# Shaping a minibinder against a glutaredoxin domain-containing protein

The target is a glutaredoxin domain-containing protein from a Clostridiales bacterium.

Target sequence: MKINIEKAVDITNTCLCCNTIKEIEEKLKEYNEKNKTEYTLEIKCFLYTTNDCGICALAKNLIKSQNLKIQVIHAESDQQIEYLRENNVHSFPALEIKAGEKTEFITGSEAGAYIASNMSKFK

Starting binder: SSFEDFLSSDEYRRYAKEADEVITLALERLEKQGDDDEEKKKKIIEAFSDPFKDYVEYQFEKNS

Backbone model:
Amino acid sequence: MKINIEKAVDITNTCLCCNTIKEIEEKLKEYNEKNKTEYTLEIKCFLYTTNDCGICALAKNLIKSQNLKIQVIHAESDQQIEYLRENNVHSFPALEIKAGEKTEFITGSEAGAYIASNMSKFK
Amino acid sequence: SSFEDFLSSDEYRRYAKEADEVITLALERLEKQGDDDEEKKKKIIEAFSDPFKDYVEYQFEKNS
């Protein structure tokens, strides 16, 4: 059962400001084990790509072939590039993991690895 | 053939190296999560087969 970030922090007795999305997911996993529940955190994912990027192409092809629910964004506007820079993103591909207003970025080969190791989450 | 020449190229080797790096990191993530049984590993490796093949073929056709 998917739950939003506000419920997740409430039932895990965590703090939105004090924890990353990953830490909240880990706490939710611990909560599920103790309470025999099956909560998953509701997230939205965006893959930022650019030209001449082999890992971007590989990740895009994986998303397509596996029908993964990840929105692919070709990063071309100055606003998009500045947004990524402000979030300390300096390489492609960049995977944005968003839960409500909280966001996390994974870049490069790790972005591809995160997608591949979590494919069931995106189906 | 010219495709066989492409398979020996530095460009192909770079793509193959990138794919191997991504797969290796994905398997490491499974291990850290405690989800590293052989069937899950096989599914990750198999999931990249068509994406990698399609990318390589696209690059060859684009440059030939």
């Amino acid at each position: 059962m998917k739950i939003n970030i506000e419920k997740a922090v409430d039932i895990t007795n965590t703090c939105l400001c004090c924890n990353t999305i990953k830490e909240i997911e880990e706490k939710l996993k611990e909560y599920n084990e103790k309470n025999k529940t099956e909560y998953t955190l509701e997230i939205k994912c965006f893959l930022y790509t650019t030209n001449d990027c082999g890992i971007c192409a590989l990740a895009k092809n994986l998303i397509k072939s596996q029908n993964l629910k990840i929105q692919v964004i070709h990063a071309e506007s100055d606003q998009q590039i500045e947004y990524l820079r402000e979030n300390n993103v300096h390489s492609f591909p960049a995977l944005e993991i968003k839960a409500g207003e909280k966001t996390e970025f994974i870049t490069g080969s790790e972005a591809g690895a995160y997608i591949a190791s979590n494919m069931s989450k995106f189906k | 053939s010219s495709f066989e020449d492409f398979l020996s190229s530095d460009e192909y080797r770079r793509y193959a190296k990138e794919a191997d790096e991504v797969i290796t990191l994905a398997l490491e993530r499974l291990e850290k999560q405690g989800d590293d049984d052989e069937e899950k590993k096989k599914k990750i490796i198999e999931a990249f087969s068509d994406p990698f093949k399609d990318y390589v073929e696209y690059q060859f056709e684009k440059n030939s």

All structures and binding outcomes described here come from computation, and none has been measured.

## The contact faces of helices 2 and 3

Trial 1 changes binder Glu21 to Ser, Pro51 to Gln and Tyr55 to Ser. In the starting design, the first reference, Glu21 hydrogen-bonds to target Ser109, Pro51 meets Asn61 and Leu62, and Tyr55 covers Gly54 and Ala57. The variant ranks far worse. Ser55 finds a hydrogen bond to target Asn61, but those from positions 21 and 51 disappear, along with the ring's packing. Any of these losses could contribute.

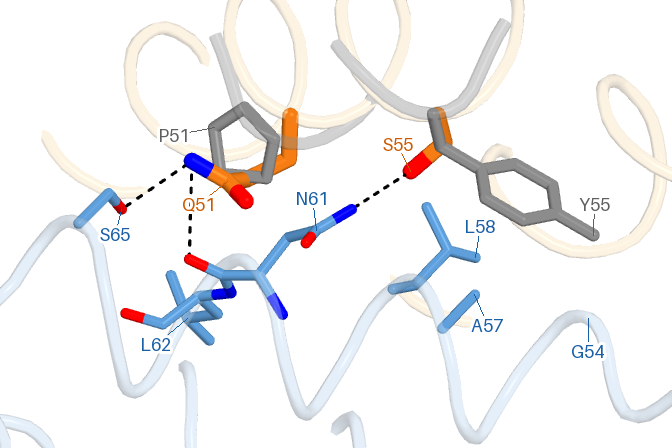
Pro51 to Gln and Tyr55 to Ser, with old side chains gray, new ones orange, and target residues including Gly54, Ala57 and Asn61 blue. In every panel, a dashed line is a polar contact in that particular model; the description keeps to bonds found in a majority of the models.

Trial 2 combines Arg29 to Lys, Phe52 to Ile and Tyr55 to Phe. Binder Arg29 forms a salt bridge with target Glu110 and lies along Ala113, Tyr114 and Ser117. Phe52 grazes target Leu58, while Tyr55 rests on Gly54 and Ala57. The result ranks far worse. Lys29 keeps the bridge but loses Ser117, and neither Ile52 nor Phe55 holds a lasting contact, which suggests looser packing along both helices.

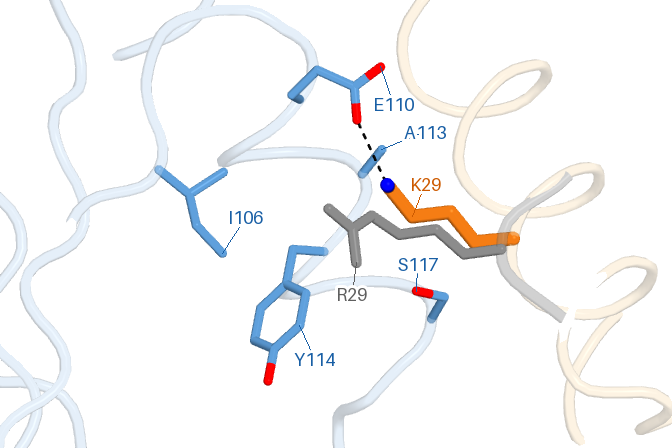
Arg29 to Lys, near target Glu110, Ala113, Tyr114 and Ser117.

Trial 3 takes Val22 to Gln, Leu25 to Lys and Arg29 to Ile, all on helix 2. Val22 nestles among target Ile55, Leu58, Ser109 and Gly112, Leu25 touches Ser109 and Glu110, and Arg29 pairs with Glu110. This design ranks far worse. Gln22 exchanges packing for hydrogen bonds to the backbone of target Ser109 and Ala113, the salt bridge goes, and binder Glu21 releases Ser109. Burying a polar amide may be costly, though its effect is not isolated.

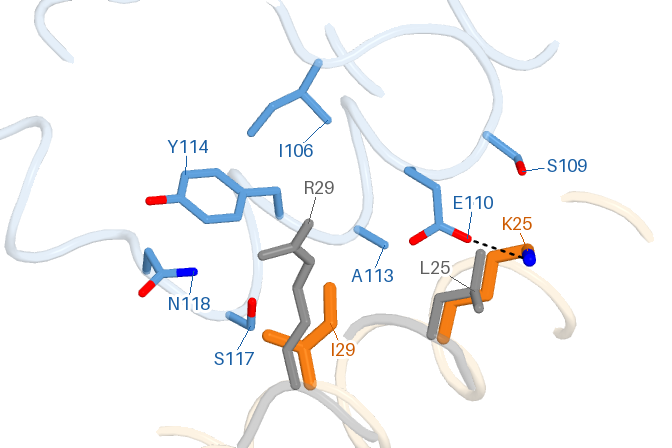
Arg29 to Ile and Leu25 to Lys, facing target Ser109, Glu110 and Ala113.

Trial 4 changes Val22 to Ala, Arg29 to Tyr and Phe52 to Leu. The original residues respectively fill the hollow by target Ile55 and Leu58, pair with Glu110, and skim Leu58. It ranks far worse, and the binder cannot be placed reliably on the target. Alanine might underfill the hollow, but there are no dependable contacts to confirm this.

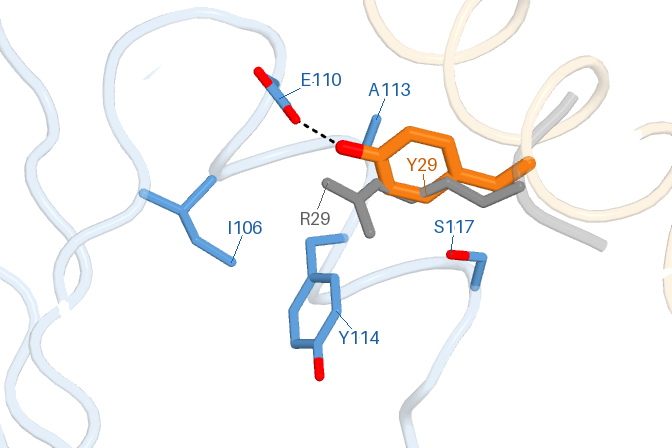
Arg29 to Tyr, with target Glu110, Ala113 and Tyr114.

Trial 5 makes one substitution, Arg29 to Leu, replacing the partner of target Glu110. The ranking is about the same, so the reference stays. Leu29 gives up the salt bridge and Ser117 but still lies against target Ala113 and Tyr114. Nonpolar contact appears sufficient here, so the lost charge alone is unlikely to explain trials 3 and 4.

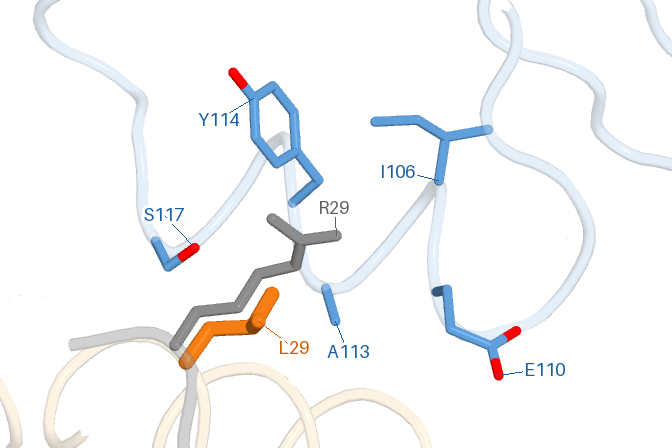
Arg29 to Leu, beside target Glu110, Ala113 and Tyr114.

Trial 6 brings together Val22 to Asp, Ala47 to Met and Pro51 to Lys. Val22 sits against target Ile55 and Leu58, Ala47 against Met119, and Pro51 against Asn61 and Leu62. The combination ranks far worse, with no trustworthy bound arrangement. A carboxylate in a largely nonpolar hollow is a plausible cause, since it must shed water, but the other substitutions may share the blame.

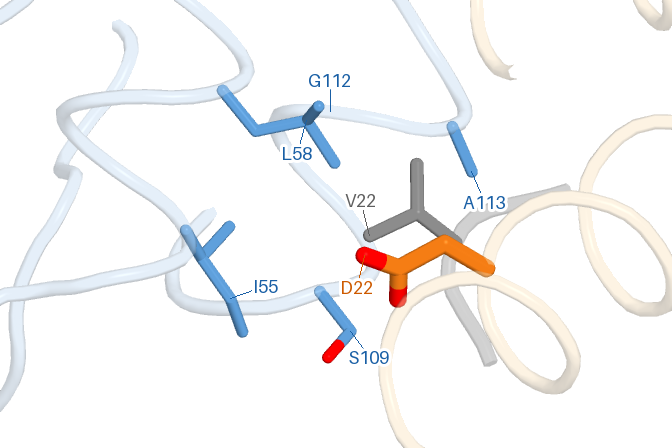
Val22 to Asp, laid onto the earlier design's pose, among target Ile55, Leu58, Ser109 and Gly112.

## Helix 3 and its surroundings

In trial 7, the substitution is Ala47 to Val, where the binder's methyl group touches target Met119. The variant ranks worse. Val47 also reaches target Leu62 and Gln66, but binder Pro51 loses Leu62. The branched side chain may wedge the surfaces apart, and valine is also less suited to a helix than alanine.

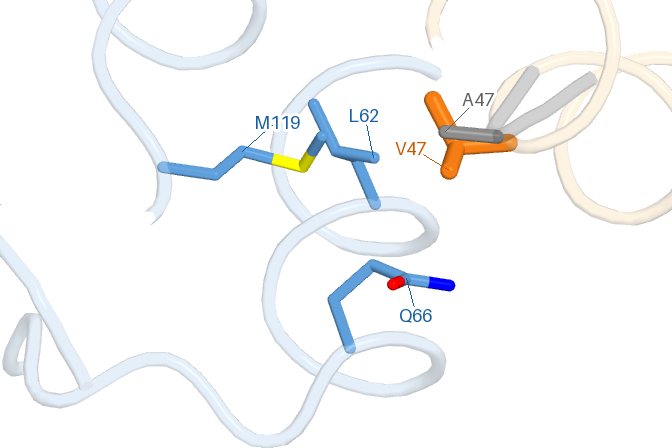
Ala47 to Val, with target Leu62, Gln66 and Met119.

Trial 8 changes Ile44 to Val, one helical turn earlier, where the binder meets target Ala116. It ranks better and becomes the reference. Val44 keeps that contact, and farther along the helix binder Lys62 gains a salt bridge to target Asp52. The helix may settle a little differently, although the local contacts do not explain the gain.

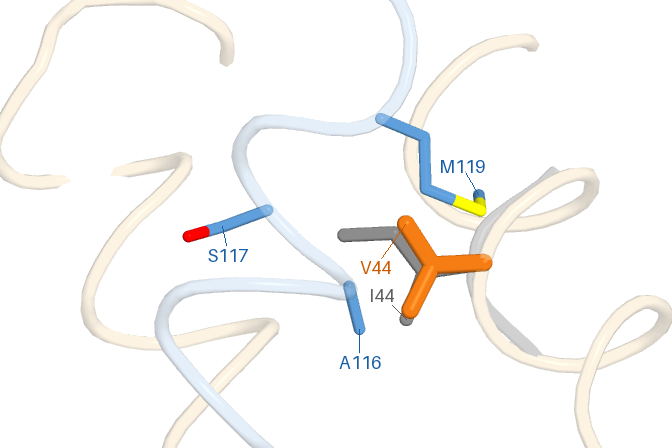
Ile44 to Val, with target Ala116, Ser117 and Met119.

Trial 9 adds Ala26 to Phe, Pro51 to Phe and Tyr55 to Trp to the Val44 design. Ala26 faces target Ala113, Pro51 meets Asn61 and Leu62, and Tyr55 covers Gly54 and Ala57. This ranks far worse, and the binding geometry becomes uncertain. Three enlarged side chains probably exceed the room between the closely fitted helices.

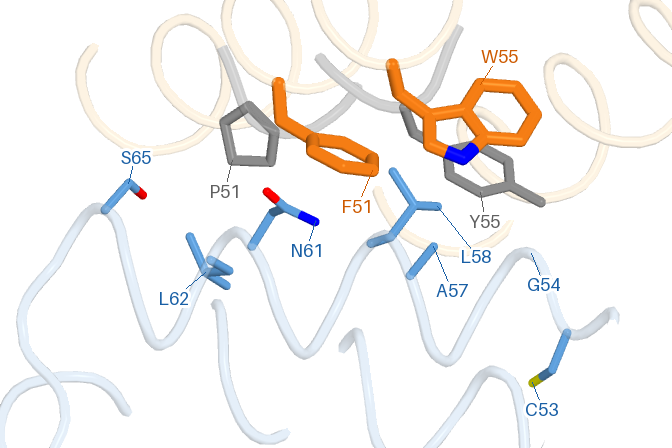
Pro51 to Phe and Tyr55 to Trp, near target Gly54, Ala57, Asn61 and Leu62.

Trial 10 tests Pro51 to Ala alone. The proline touches target Asn61 and Leu62 and shares a backbone hydrogen bond with Asn61. Alanine ranks worse. It retains those contacts, and binder Tyr15 gains target Gly54 and Leu58, but binder Phe48 leaves target Leu62 and the bridge to Asp52 breaks. Proline may shape helix 3 in a way that positions its neighbours.

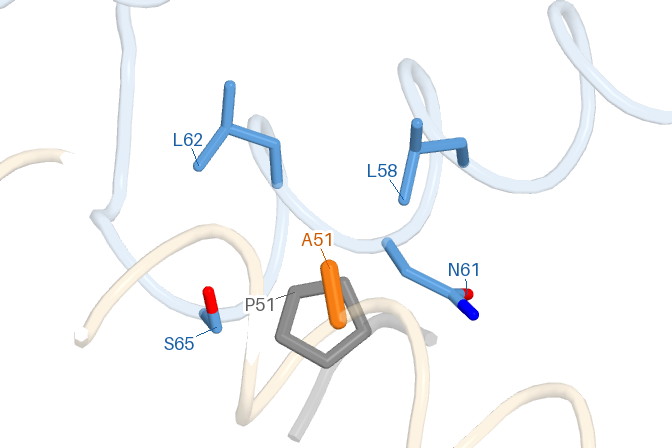
Pro51 to Ala, beside target Leu58, Asn61, Leu62 and Ser65.

Trial 11 changes Glu21 to Trp, Ala26 to Ser and Ala47 to Leu. In the reference, Glu21 hydrogen-bonds to target Ser109, Ala26 touches Ala113, and Ala47 meets Gln66 and Met119. The set ranks far worse. Trp21 hardly reaches Ser109, Ser26 keeps Ala113, and Leu47 adds target Leu62, while binder Val44 and Pro51 lose Ala116 and Asn61 respectively. As in trial 7, bulk at position 47 may displace the helix.

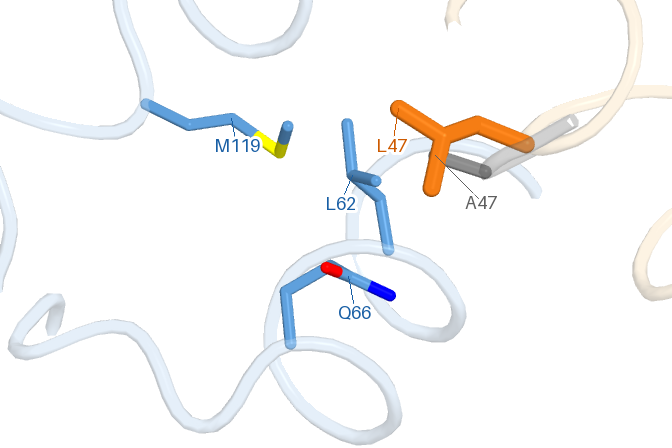
Ala47 to Leu, with target Leu62, Gln66 and Met119.

Trial 12 substitutes Lys43 to Phe, at a residue that only brushes target Met119. The design ranks worse. The ring takes up target Gln66 and Met119, and binder Ala47 loses both. Binder Gln33 gains a hydrogen bond to target Ser117, but Pro51 loses its bond to Asn61. The ring seems to compete for a surface that is already covered.

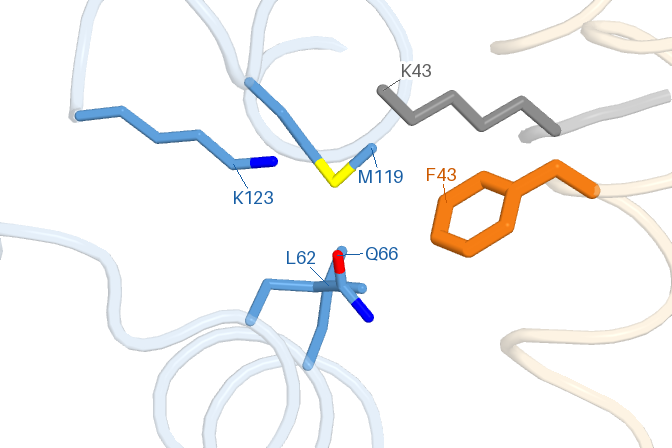
Lys43 to Phe, near target Leu62, Gln66, Met119 and Lys123.

Trial 13 isolates Phe52 to Leu, where the ring makes only glancing contact with target Leu58. It ranks worse. Leu52 is just as marginal, and binder Tyr15 replaces Tyr55 against target Gly54 as the bridge to Asp52 is lost. Phe52 may therefore matter by supporting the binder's own shape.

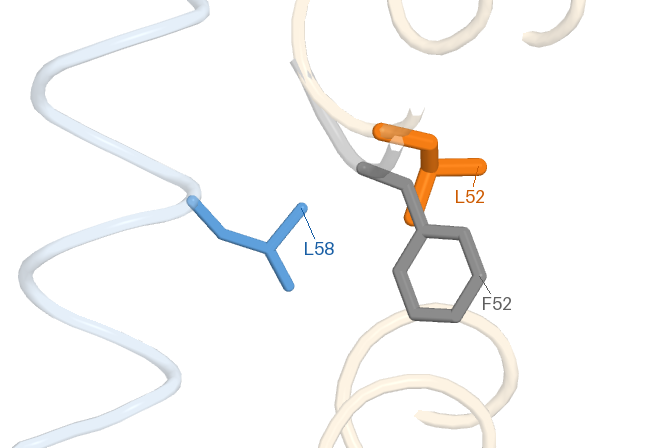
Phe52 to Leu, beside target Leu58.

## Around target Ile55 and Ala116

Trial 14 changes Lys17 to Ala on helix 2, where the lysine has no persistent contact with the target. The variant ranks about level with the reference and is not carried forward. Ala17 also stays clear, so this side chain probably contributes little to the interface.

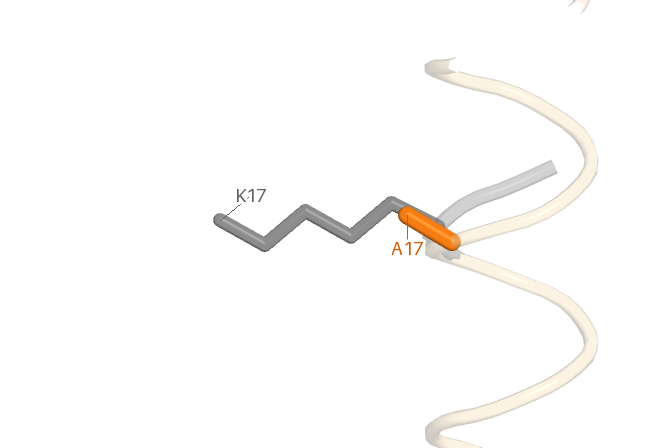
Lys17 to Ala, with no target residue near enough to draw.

Next door, trial 15 takes Glu18 to Gly, at a side chain that leans on target Ile55. The ranking is far worse. Gly18 scarcely meets Ile55 or Leu58. Binder Ala19 and Pro51 pick up contacts, but Tyr55 leaves target Gly54 and the bridge to Asp52 opens. Glycine likely costs both packing and helix stability.

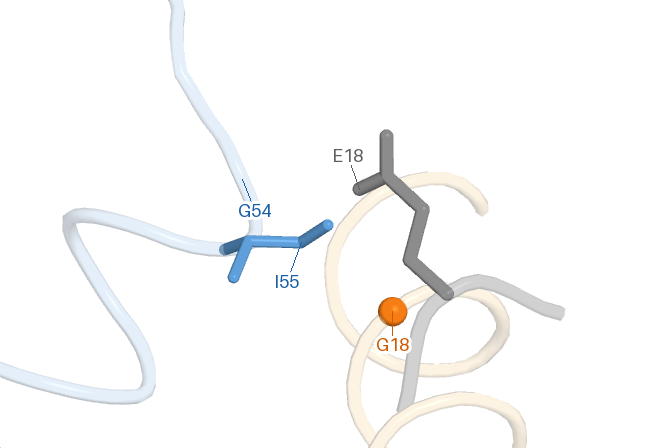
Glu18 to Gly, beside target Gly54 and Ile55.

Trial 16 changes Val44 to Pro, opposite target Ala116. It ranks far worse. Pro44 keeps only a faint contact with Ala116. Proline lacks the backbone hydrogen that helices use for bonding, so it may distort this turn even though it suits position 51.

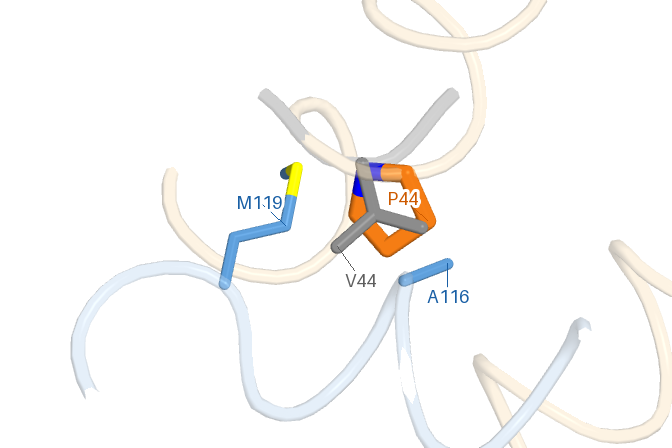
Val44 to Pro, with target Ala116 and Met119.

Trial 17 tries Val44 to Leu at the same contact with target Ala116. The two rank about equally, and valine stays. Leu44 preserves the contact. Because leucine is as large as isoleucine, valine's earlier advantage probably reflects shape more than size alone.

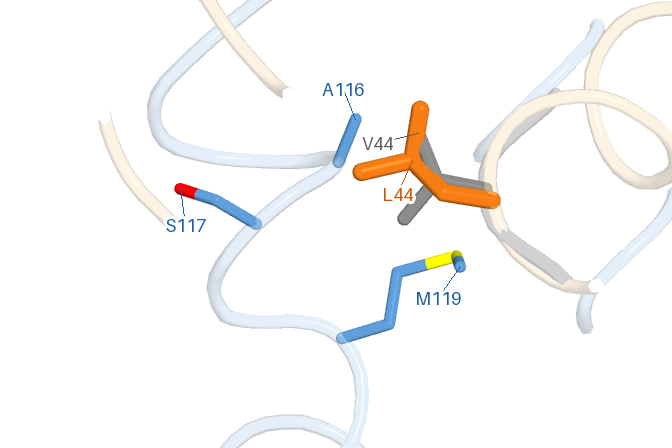
Val44 to Leu, with target Ala116, Ser117 and Met119.

Trial 18 combines Glu18 to Met, Gln33 to Arg and Ser64 to Asn. Glu18 touches target Ile55, Gln33 only skims Ser117 and Asn118, and the terminal Ser64 has no stable target partner. The variant ranks better, and all three substitutions enter the reference. Met18 spreads over target Gly54, Ile55 and Leu58, while Arg33 hydrogen-bonds to Asn118 and the backbone of Ser117. Asn64 remains free, binder Pro51 gains target Ser65, and binder Val22 gives up Ile55. Broader nonpolar cover and the new hydrogen bonds could both help, but their shares cannot be separated.

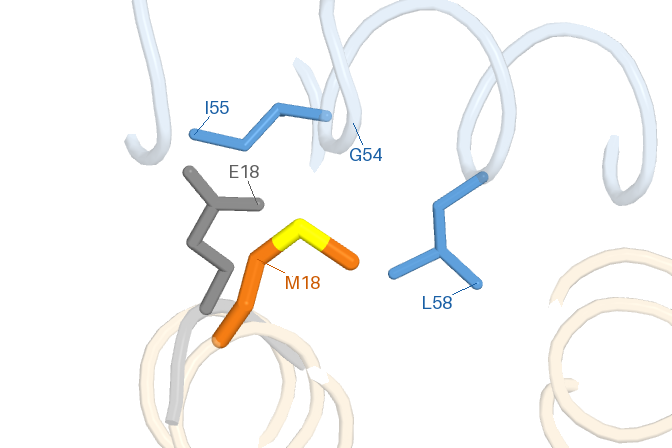
Glu18 to Met, with target Gly54, Ile55 and Leu58.

Trial 19 changes Val44 to Tyr, again at the contact with target Ala116. This design ranks far worse. Tyr44 keeps Ala116 and adds target Met119, so the contacts alone do not explain the drop. A rigid ring with a polar tip may fit poorly where valine and leucine are accommodated.

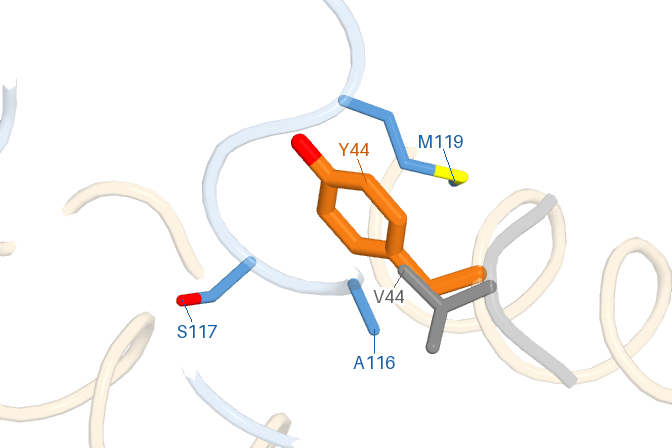
Val44 to Tyr, with target Ala116, Ser117 and Met119.

## The interface as a whole

The best design comes from trial 18 and carries Glu18 to Met, Gln33 to Arg, Ile44 to Val and Ser64 to Asn. It ranks far better than the start, and its interface is predicted with confidence.

Final binder: SSFEDFLSSDEYRRYAKMADEVITLALERLEKRGDDDEEKKKKVIEAFSDPFKDYVEYQFEKNN

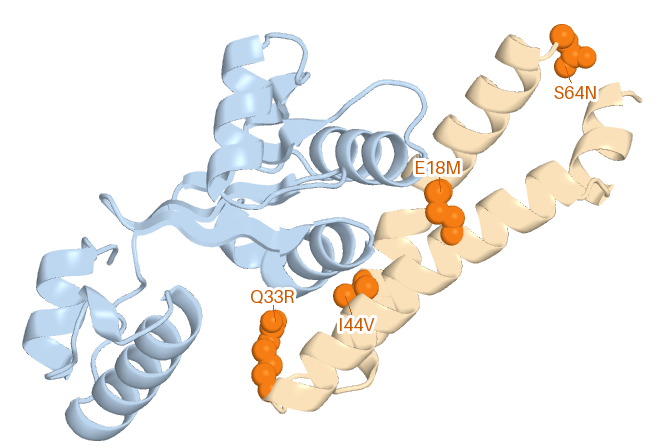
The final complex, with the target pale blue, the binder pale orange, and side chains that differ from the start as orange spheres.

The predictions favor two closely fitted helices with a nonpolar centre. Binder Met18, Val22 and Phe48 gather around target Leu58, Leu25 lies over Ser109 and Glu110, and the small Ala26 faces Ala113. On helix 3, they favor valine or leucine at 44, alanine at 47, proline at 51 and phenylalanine at 52. Tyr55 covers target Gly54 and Ala57, although the evidence for it, as for Val22, Leu25 and Ala26, comes only from combined substitutions. Phe48 is never varied.

Polar side chains line the edges in the model: binder Glu21 meets target Ser109, Arg33 meets Ser117 and Asn118, and Lys62 meets Asp52. Position 29 accepts arginine or leucine, so its salt bridge appears optional.

The predictions argue against glycine at binder position 18, phenylalanine at 43, proline or tyrosine at 44, added bulk at 47 and, less certainly, polar groups at 22. They favor new contacts that leave the close fit of the neighbouring residues largely intact.